The target is a nitrogen-specific signal transduction histidine kinase from Pyrinomonas, possibly just one domain of the protein.

Target sequence: MISDQNGGGRVDWGSEREIGELRALIKQQGERMEEIVAIVARVRHEVNNPLAGVIGQAQLLLRDELSPKQRQRVETIERLAKRIKEILGELNMVRLD

The site spans two helical stretches of the target, Ser15 to Val40 and Leu80 to Leu91, and the loop from Val94 to Asp97. It mixes hydrophobic side chains with polar and charged ones. The binder is a 63-residue minibinder with two helices.

Starting design: PDLSGKSPTEALRILYAEQRKQQKRYIDAVLARLLEIVYIITGDKKKAKKVIKKLKKKLYSLL

The predicted pose of the binder on its target:
Amino acid sequence: MISDQNGGGRVDWGSEREIGELRALIKQQGERMEEIVAIVARVRHEVNNPLAGVIGQAQLLLRDELSPKQRQRVETIERLAKRIKEILGELNMVRLD
Amino acid sequence: PDLSGKSPTEALRILYAEQRKQQKRYIDAVLARLLEIVYIITGDKKKAKKVIKKLKKKLYSLL
């Protein structure tokens, strides 16, 4: 029977190296993910600003005298722009667990 | 994930795999929303899917 009676001071260099490599991979993967999340947040903010402008212009046009066809087209533009804004808002809810 | 009875090395491999799965789920959820937006803008679902497929390839390459 072979036993290491003083194994309390022994170091497993193979396992320690693999642990270090795995920890580095986990850290690196996390850093890349943080970058992606930040880009998504920036894009959401940057698109929301001009989208508000599109909605505002559509609302201003609806105050004008428009033909029935023109009114329908502007209402469609406003509805689609508001839908896009709603979808962008949903991105804040995406990453949970 | 079930980590009972796992060595430290095996536990880390499991956690790495779980982290990767979570990141793919996030990316897929973002891409689903972007697909709808691109479809609204272009009116062309095939074109929207093509754009999203290219973006998916790029985002997955970062994992």
């Amino acid at each position: 029977m072979i036993s290491d009676q003083n194994g309390g001071g022994r170091v497993d260099w193979g396992s320690e190296r693999e642990i270090g490599e795995l920890r580095a991979l986990i850290k690196q993967q996390g850093e890349r993910m943080e970058e992606i999340v930040a880009i998504v947040a920036r894009v959401r903010h940057e698109v929301n600003n001009p989208l508000a402008g599109v909605i505002g212009q559509a609302q201003l046009l609806l105050r004008d005298e428009l033909s029935p066809k023109q009114r329908q087209r502007v209402e469609t533009i406003e509805r689609l722009a508001k839908r896009i804004k709603e979808i962008l808002g949903e991105l804040n809810m995406v990453r949970l667990d | 994930p079930d980590l009972s009875g796992k060595s430290p090395t095996e536990a880390l491999r499991i956690l790495y795999a779980e982290q990767r799965k979570q990141q793919k789920r996030y990316i897929d959820a973002v891409l689903a929303r972007l697909l709808e937006i691109v479809y609204i803008i272009t009116g062309d679902k095939k074109k929207a899917k093509k754009v999203i497929k290219k973006l998916k390839k790029k985002l997955y390459s970062l994992l």

All structures and outcomes here are computed, and none has been checked by experiment. Each round edits the binder and is compared with the working design, the best one up to that point.

Does R13K+E36S+L62F bring about stronger binding than that of the starting design? Yes, stronger binding is predicted, and this becomes the working design. In the binder's first helix, Lys13 keeps arginine's salt bridge to target Glu18, while Ser36 gives up glutamate's salt bridge to target Arg83. In the second helix, Leu62 lay against target Ile36 and made a backbone hydrogen bond to Arg32; Phe62 instead spreads across Arg32, Glu35 and Ile36. The broader ring may help, but the three edits share the credit.

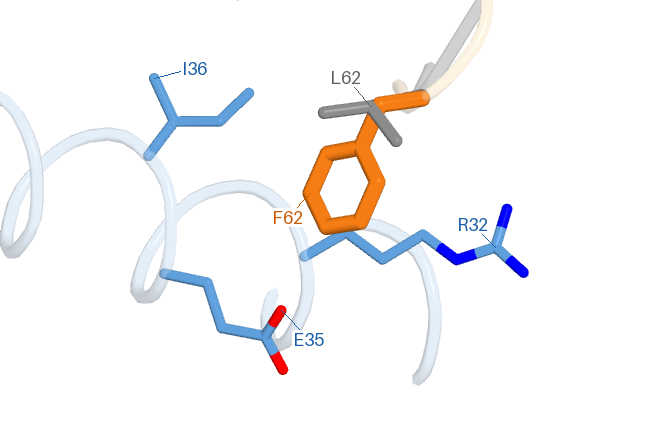
L62F beside target Arg32, Glu35 and Ile36, with the old side chain in gray, the new one in orange and the target's residues in blue. Throughout, dashed lines are the polar contacts of just the one model drawn; some don't hold up in repeat predictions, and the text doesn't count them.

How is the favourability of binding affected by L63Q? It is predicted to go down, so Leu63 stays. This last residue of the binder rests against target Met33, whereas glutamine finds no lasting contact. Binder Gln19 gains a hydrogen bond to target Gln29, but that apparently cannot make up for a lost hydrophobic partner for the methionine.

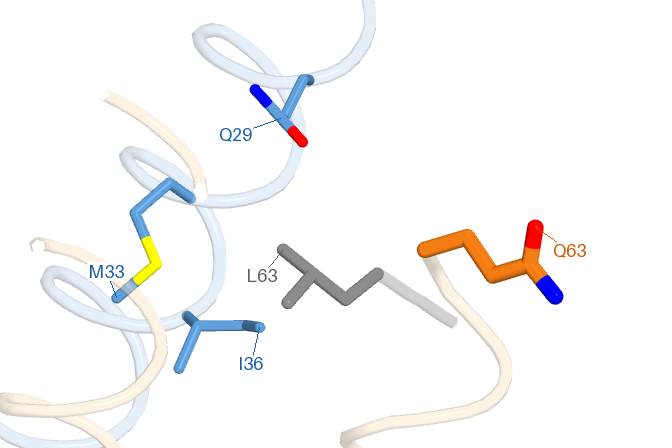
L63Q with target Gln29, Met33 and Ile36.

Would you expect the S36A variant to bind less or more avidly than the working design? Much less avidly, by the prediction, and the edit is dropped. Binder Ser36 only grazes target Ile87, so its contacts do not explain such a fall. The variant cannot be placed on the target with confidence, which leaves any structural explanation uncertain.

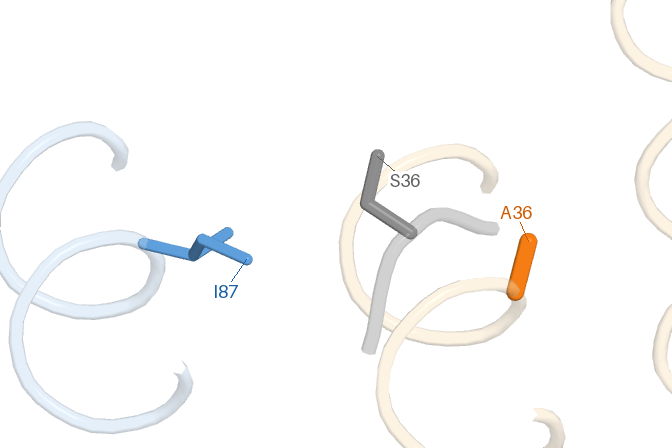
S36A near target Ile87, with the variant laid onto the earlier design's pose.

Does K13R+Q19E+Q23N affect how the binder binds the target? It doesn't appear to in the model, and the working design stands. Arg13 makes the same contacts as lysine. Glu19 loses glutamine's hydrogen bond to the backbone of target Ile26. Asn23 still meets target Met33 but no longer reaches Gln29 or Leu96. These hydrogen bonds seem dispensable here, although opposing effects could be cancelling.

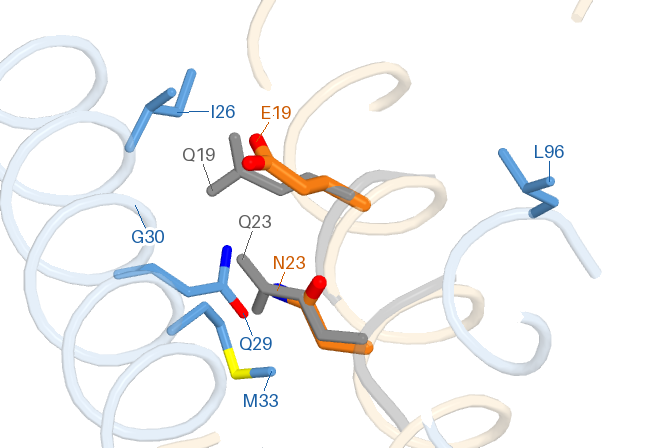
Q23N and Q19E with target Ile26, Gln29, Gly30, Met33 and Leu96.

Does binding rise after L12I? No, it is predicted to fall, and Leu12 is kept. Both side chains sit against target Ile19, Leu22 and Arg23. With isoleucine, however, binder Pro8, Thr9 and Tyr16 lose contact with target Ile19, Glu18 and Gln29, respectively. Branching closer to the backbone may change how this end of the first helix settles.

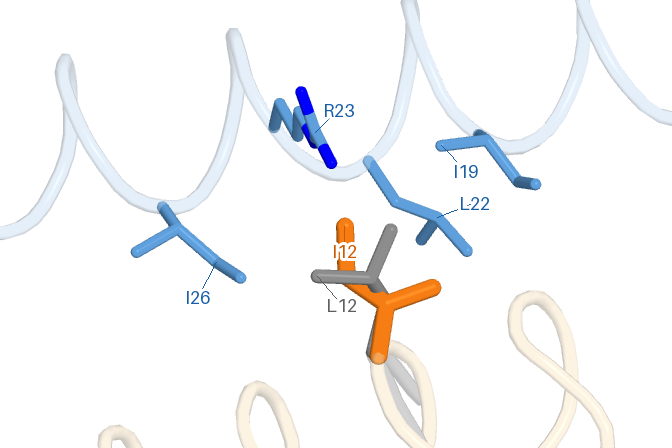
L12I among target Ile19, Leu22, Arg23 and Ile26.

Does Q23A bring about stronger binding than that of the working design? Yes, stronger binding is expected, and the edit is carried forward. Binder Gln23 hydrogen-bonded to target Gln29 and also touched Met33 and Leu96; alanine keeps only Met33. Meanwhile, binder Gln19 and the backbone of Tyr16 gain hydrogen bonds to Gln29. The small, helix-favouring residue plausibly leaves Gln29 free to pair with these neighbours.

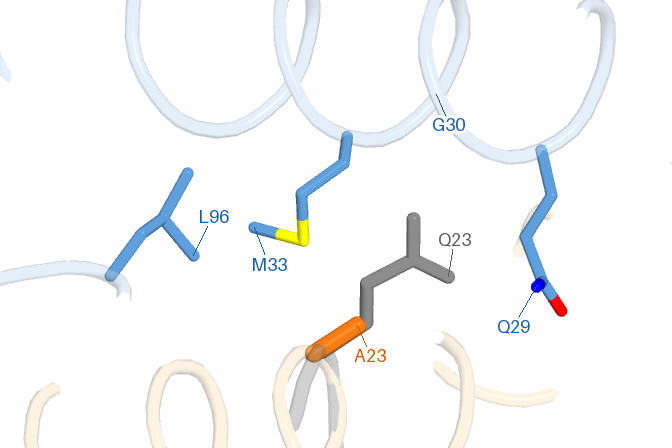
Q23A with target Gln29, Gly30, Met33 and Leu96.

What does Y16T do to the favourability of binding? It goes down sharply in the prediction, so Tyr16 remains. The binder's tyrosine covers target Leu25, Ile26 and Gln29 and makes a backbone hydrogen bond to Gln29. Threonine reaches only Leu25, and binder Leu12 also loses target Ile26. A short polar side chain probably cannot cover the surface that the ring does.

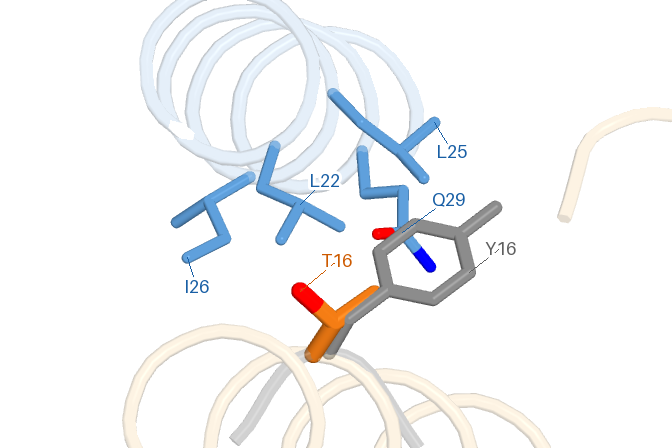
Y16T facing target Leu22, Leu25, Ile26 and Gln29.

Does the Y26F+I37V+L59Q variant bind less or more avidly than the working design? Far less avidly, as modelled, and none of the edits is kept. Binder Phe26 retains tyrosine's contacts with target Met33, Val37, Val94 and Leu96. The shorter Val37 of the binder loses target Leu88, and Gln59, in the second helix, only brushes the target's Ile36, where leucine fitted closely. Thinner hydrophobic contact is a likely cause, though no single edit can be blamed.

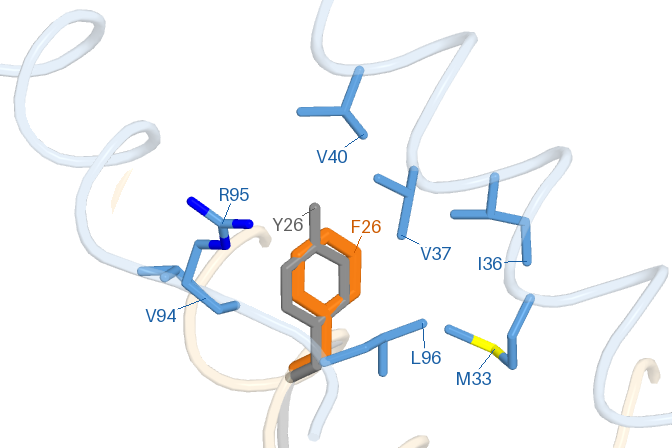
Y26F with target Met33, Ile36, Val37, Val40, Val94, Arg95 and Leu96.

Does K13R on its own affect binding? It doesn't appear to: predicted binding is about the same, and Lys13 stays. Either residue forms a salt bridge with target Glu18 and lies along Leu22, as suits a long side chain with a positive tip. This suggests that the first round's gain came from its other edits.

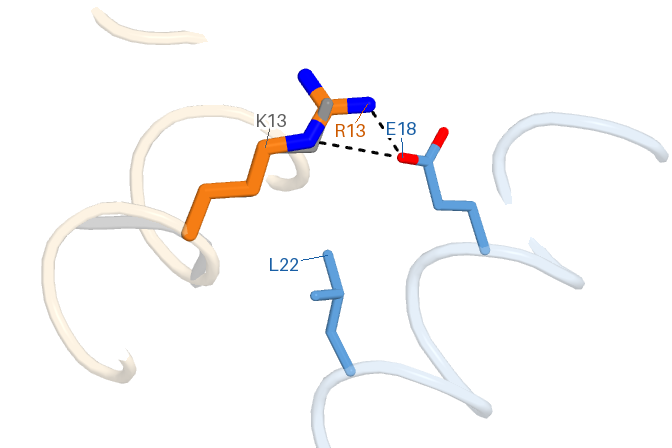
K13R beside target Glu18 and Leu22.

Is there a rise in binding after L34P? No, the computed binding falls, and the edit is discarded. Binder Leu34 makes only slight contact with target Leu91, and proline has no stable partner. Farther away, binder Ile40 loses target Leu80, and Leu63 loses Gln29 and Met33. Proline cannot donate a helical backbone hydrogen bond, so it may distort the first helix and shift distant contacts.

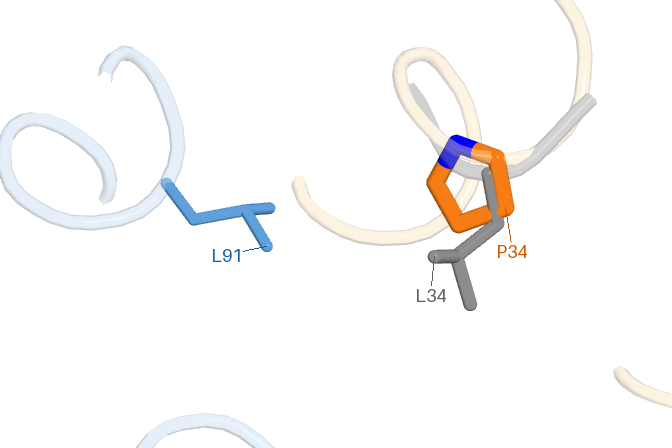
L34P near target Leu91.

Does Q19I+A23N+I41L give stronger binding than the working design has? No, binding is predicted to weaken greatly, and all three edits are set aside. Binder Ile19 touches target Ile26 but cannot make glutamine's hydrogen bonds to that residue's backbone and to Gln29. Asn23 bonds to Gln29, while binder Tyr16 and Arg20 stop doing so. Leu41 meets target Ile84 more fully than isoleucine did. Rearranged bonding around Gln29 may be responsible, but the edits are not separated, and an earlier variant tolerated Asn23 along with lost hydrogen bonds at position 19.

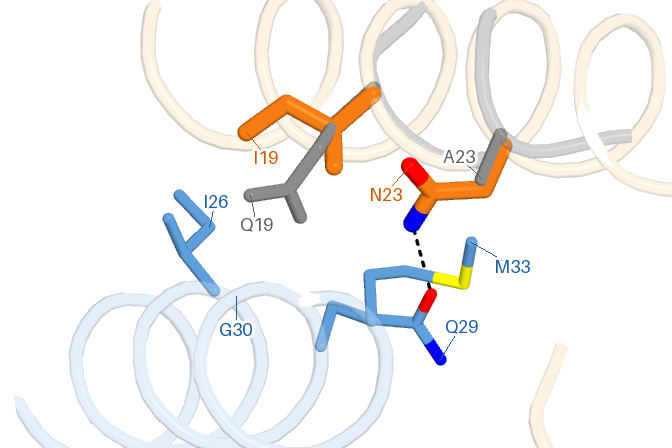
Q19I and A23N with target Ile26, Gln29, Gly30 and Met33.

How does the favourability of binding respond to T9H? It is essentially unaffected in the model, so Thr9 is retained. Threonine simply rests on target Glu18; histidine hydrogen-bonds to it and also reaches Ile19 and Leu22. Binder Lys13 loses its salt bridge to Glu18, while binder Arg25 gains one to target Asp97. The gains and losses may roughly balance.

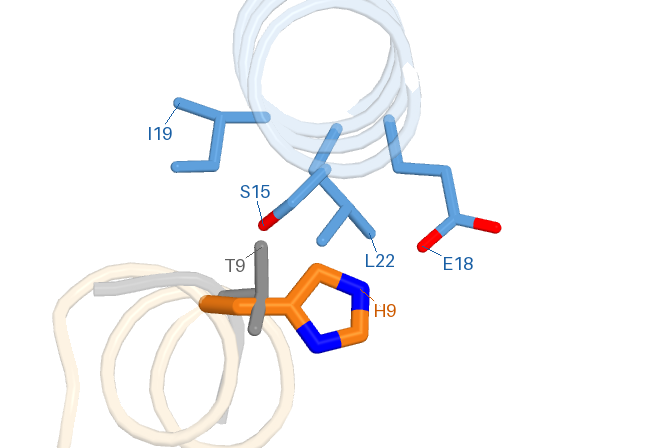
T9H with target Ser15, Glu18, Ile19 and Leu22.

Would the R33V variant bind less or more avidly than the working design? About equally avidly, according to the prediction, and Arg33 stays. Valine gives up the salt bridge to target Glu90 but still touches that residue and keeps the contacts with Ile87 and Leu91. The nonpolar part of the binder's arginine may therefore matter more than its charge.

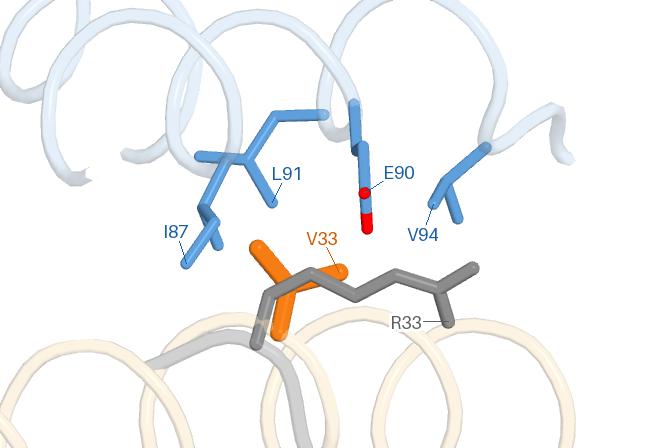
R33V with target Ile87, Glu90, Leu91 and Val94.

Does I37W affect how the binder binds? It seems to: predicted binding weakens greatly, and Ile37 is kept. The binder's isoleucine nestles among target Ile84, Ile87 and Leu88. Tryptophan loses Leu88 despite its size, and the salt bridge from binder Arg33 to target Glu90 disappears. Valine also missed Leu88, so this spot probably calls for a particular shape more than for bulk.

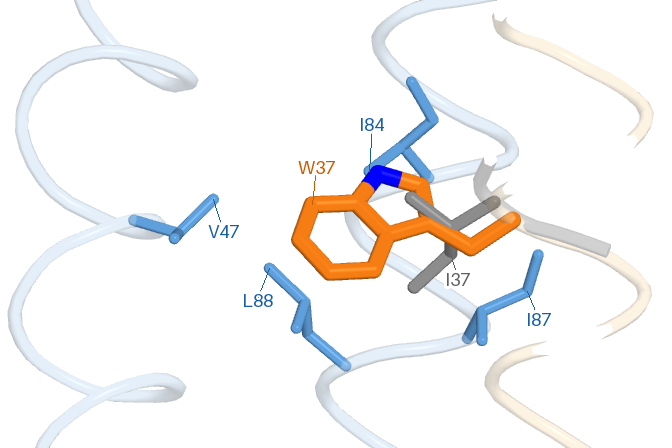
I37W with target Val47, Ile84, Ile87 and Leu88.

Does binding go up after T9E? No, it is predicted to stay about flat, and the working design is unchanged. Glutamate touches target Glu18 as threonine did, but brings like charges together, and binder Lys13 loses its salt bridge to Glu18. As with histidine, the outcome hardly moves, perhaps because water screens charges at this end of the interface.

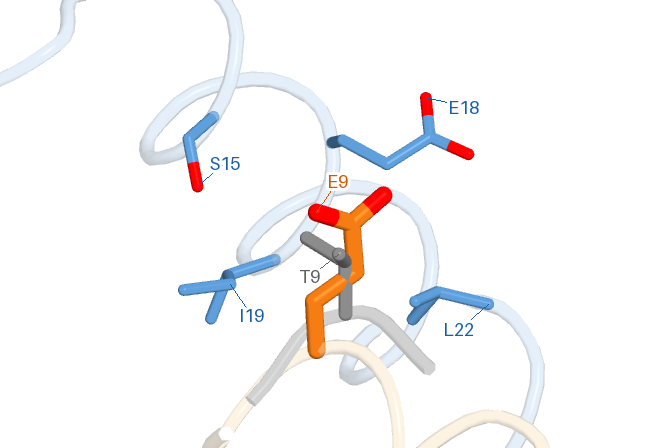
T9E with target Ser15, Glu18, Ile19 and Leu22.

Does P8A+Q22S+L63M bring about stronger binding? No, modelled binding roughly matches that of the working design, and the edits are not adopted. Binder Ala8 keeps proline's contact with target Ile19. Ser22 adds hydrogen bonds to target Asp97, which glutamine only touched. Met63 sits more loosely than leucine by target Gln29 and Met33, and binder Tyr16 and Gln19 lose their hydrogen bonds to Gln29. The new bonds may simply offset these losses.

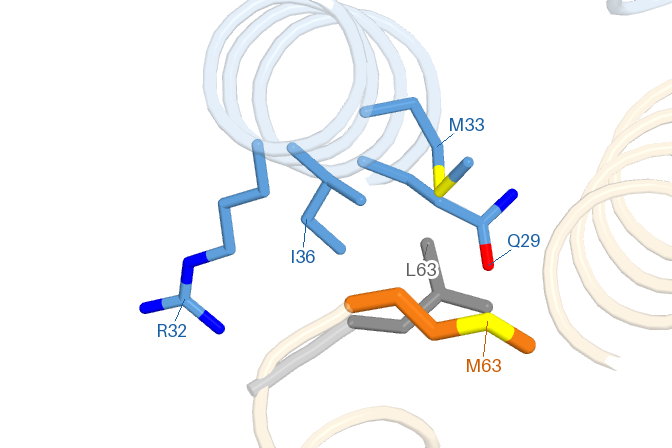
L63M with target Gln29, Arg32, Met33 and Ile36.

The best design overall carries R13K+Q23A+E36S+L62F. It is predicted to bind far better than the starting design, with a confidently modelled interface.

Final design: PDLSGKSPTEALKILYAEQRKQAKRYIDAVLARLLSIVYIITGDKKKAKKVIKKLKKKLYSFL

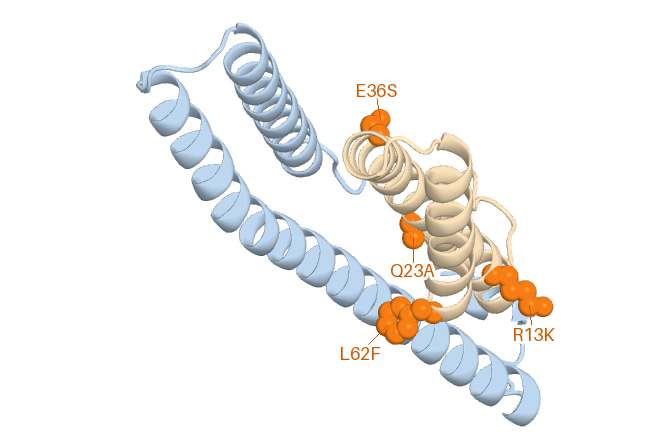
The whole final complex, with the target in pale blue, the binder in pale orange and the side chains that differ from the start as orange spheres.

The predictions favour an intact first helix with well-fitted hydrophobic side chains. The clearest preferences are leucine at binder position 12, against target Ile19 and Leu22; a large ring at 16, over Leu25 and Ile26; and isoleucine at 37, among Ile84, Ile87 and Leu88. Binder Tyr26, Val30 and Ile40 extend this surface, though none is tested alone. Alanine is favoured over glutamine at 23, where it leaves target Gln29 to nearby polar groups. At the binder's far end, Leu59 and Phe62 cover target Ile36, on evidence from combined edits only, and position 63 prefers a hydrophobic residue beside Met33.

Charge appears less decisive: position 9 accepts varied polar residues, 13 takes lysine or arginine, and 33 can do without its salt bridge. The predictions argue against isoleucine at 12, threonine at 16, proline at 34, tryptophan at 37 and glutamine at 63. They also favour serine over alanine at 36, for reasons the contacts do not reveal.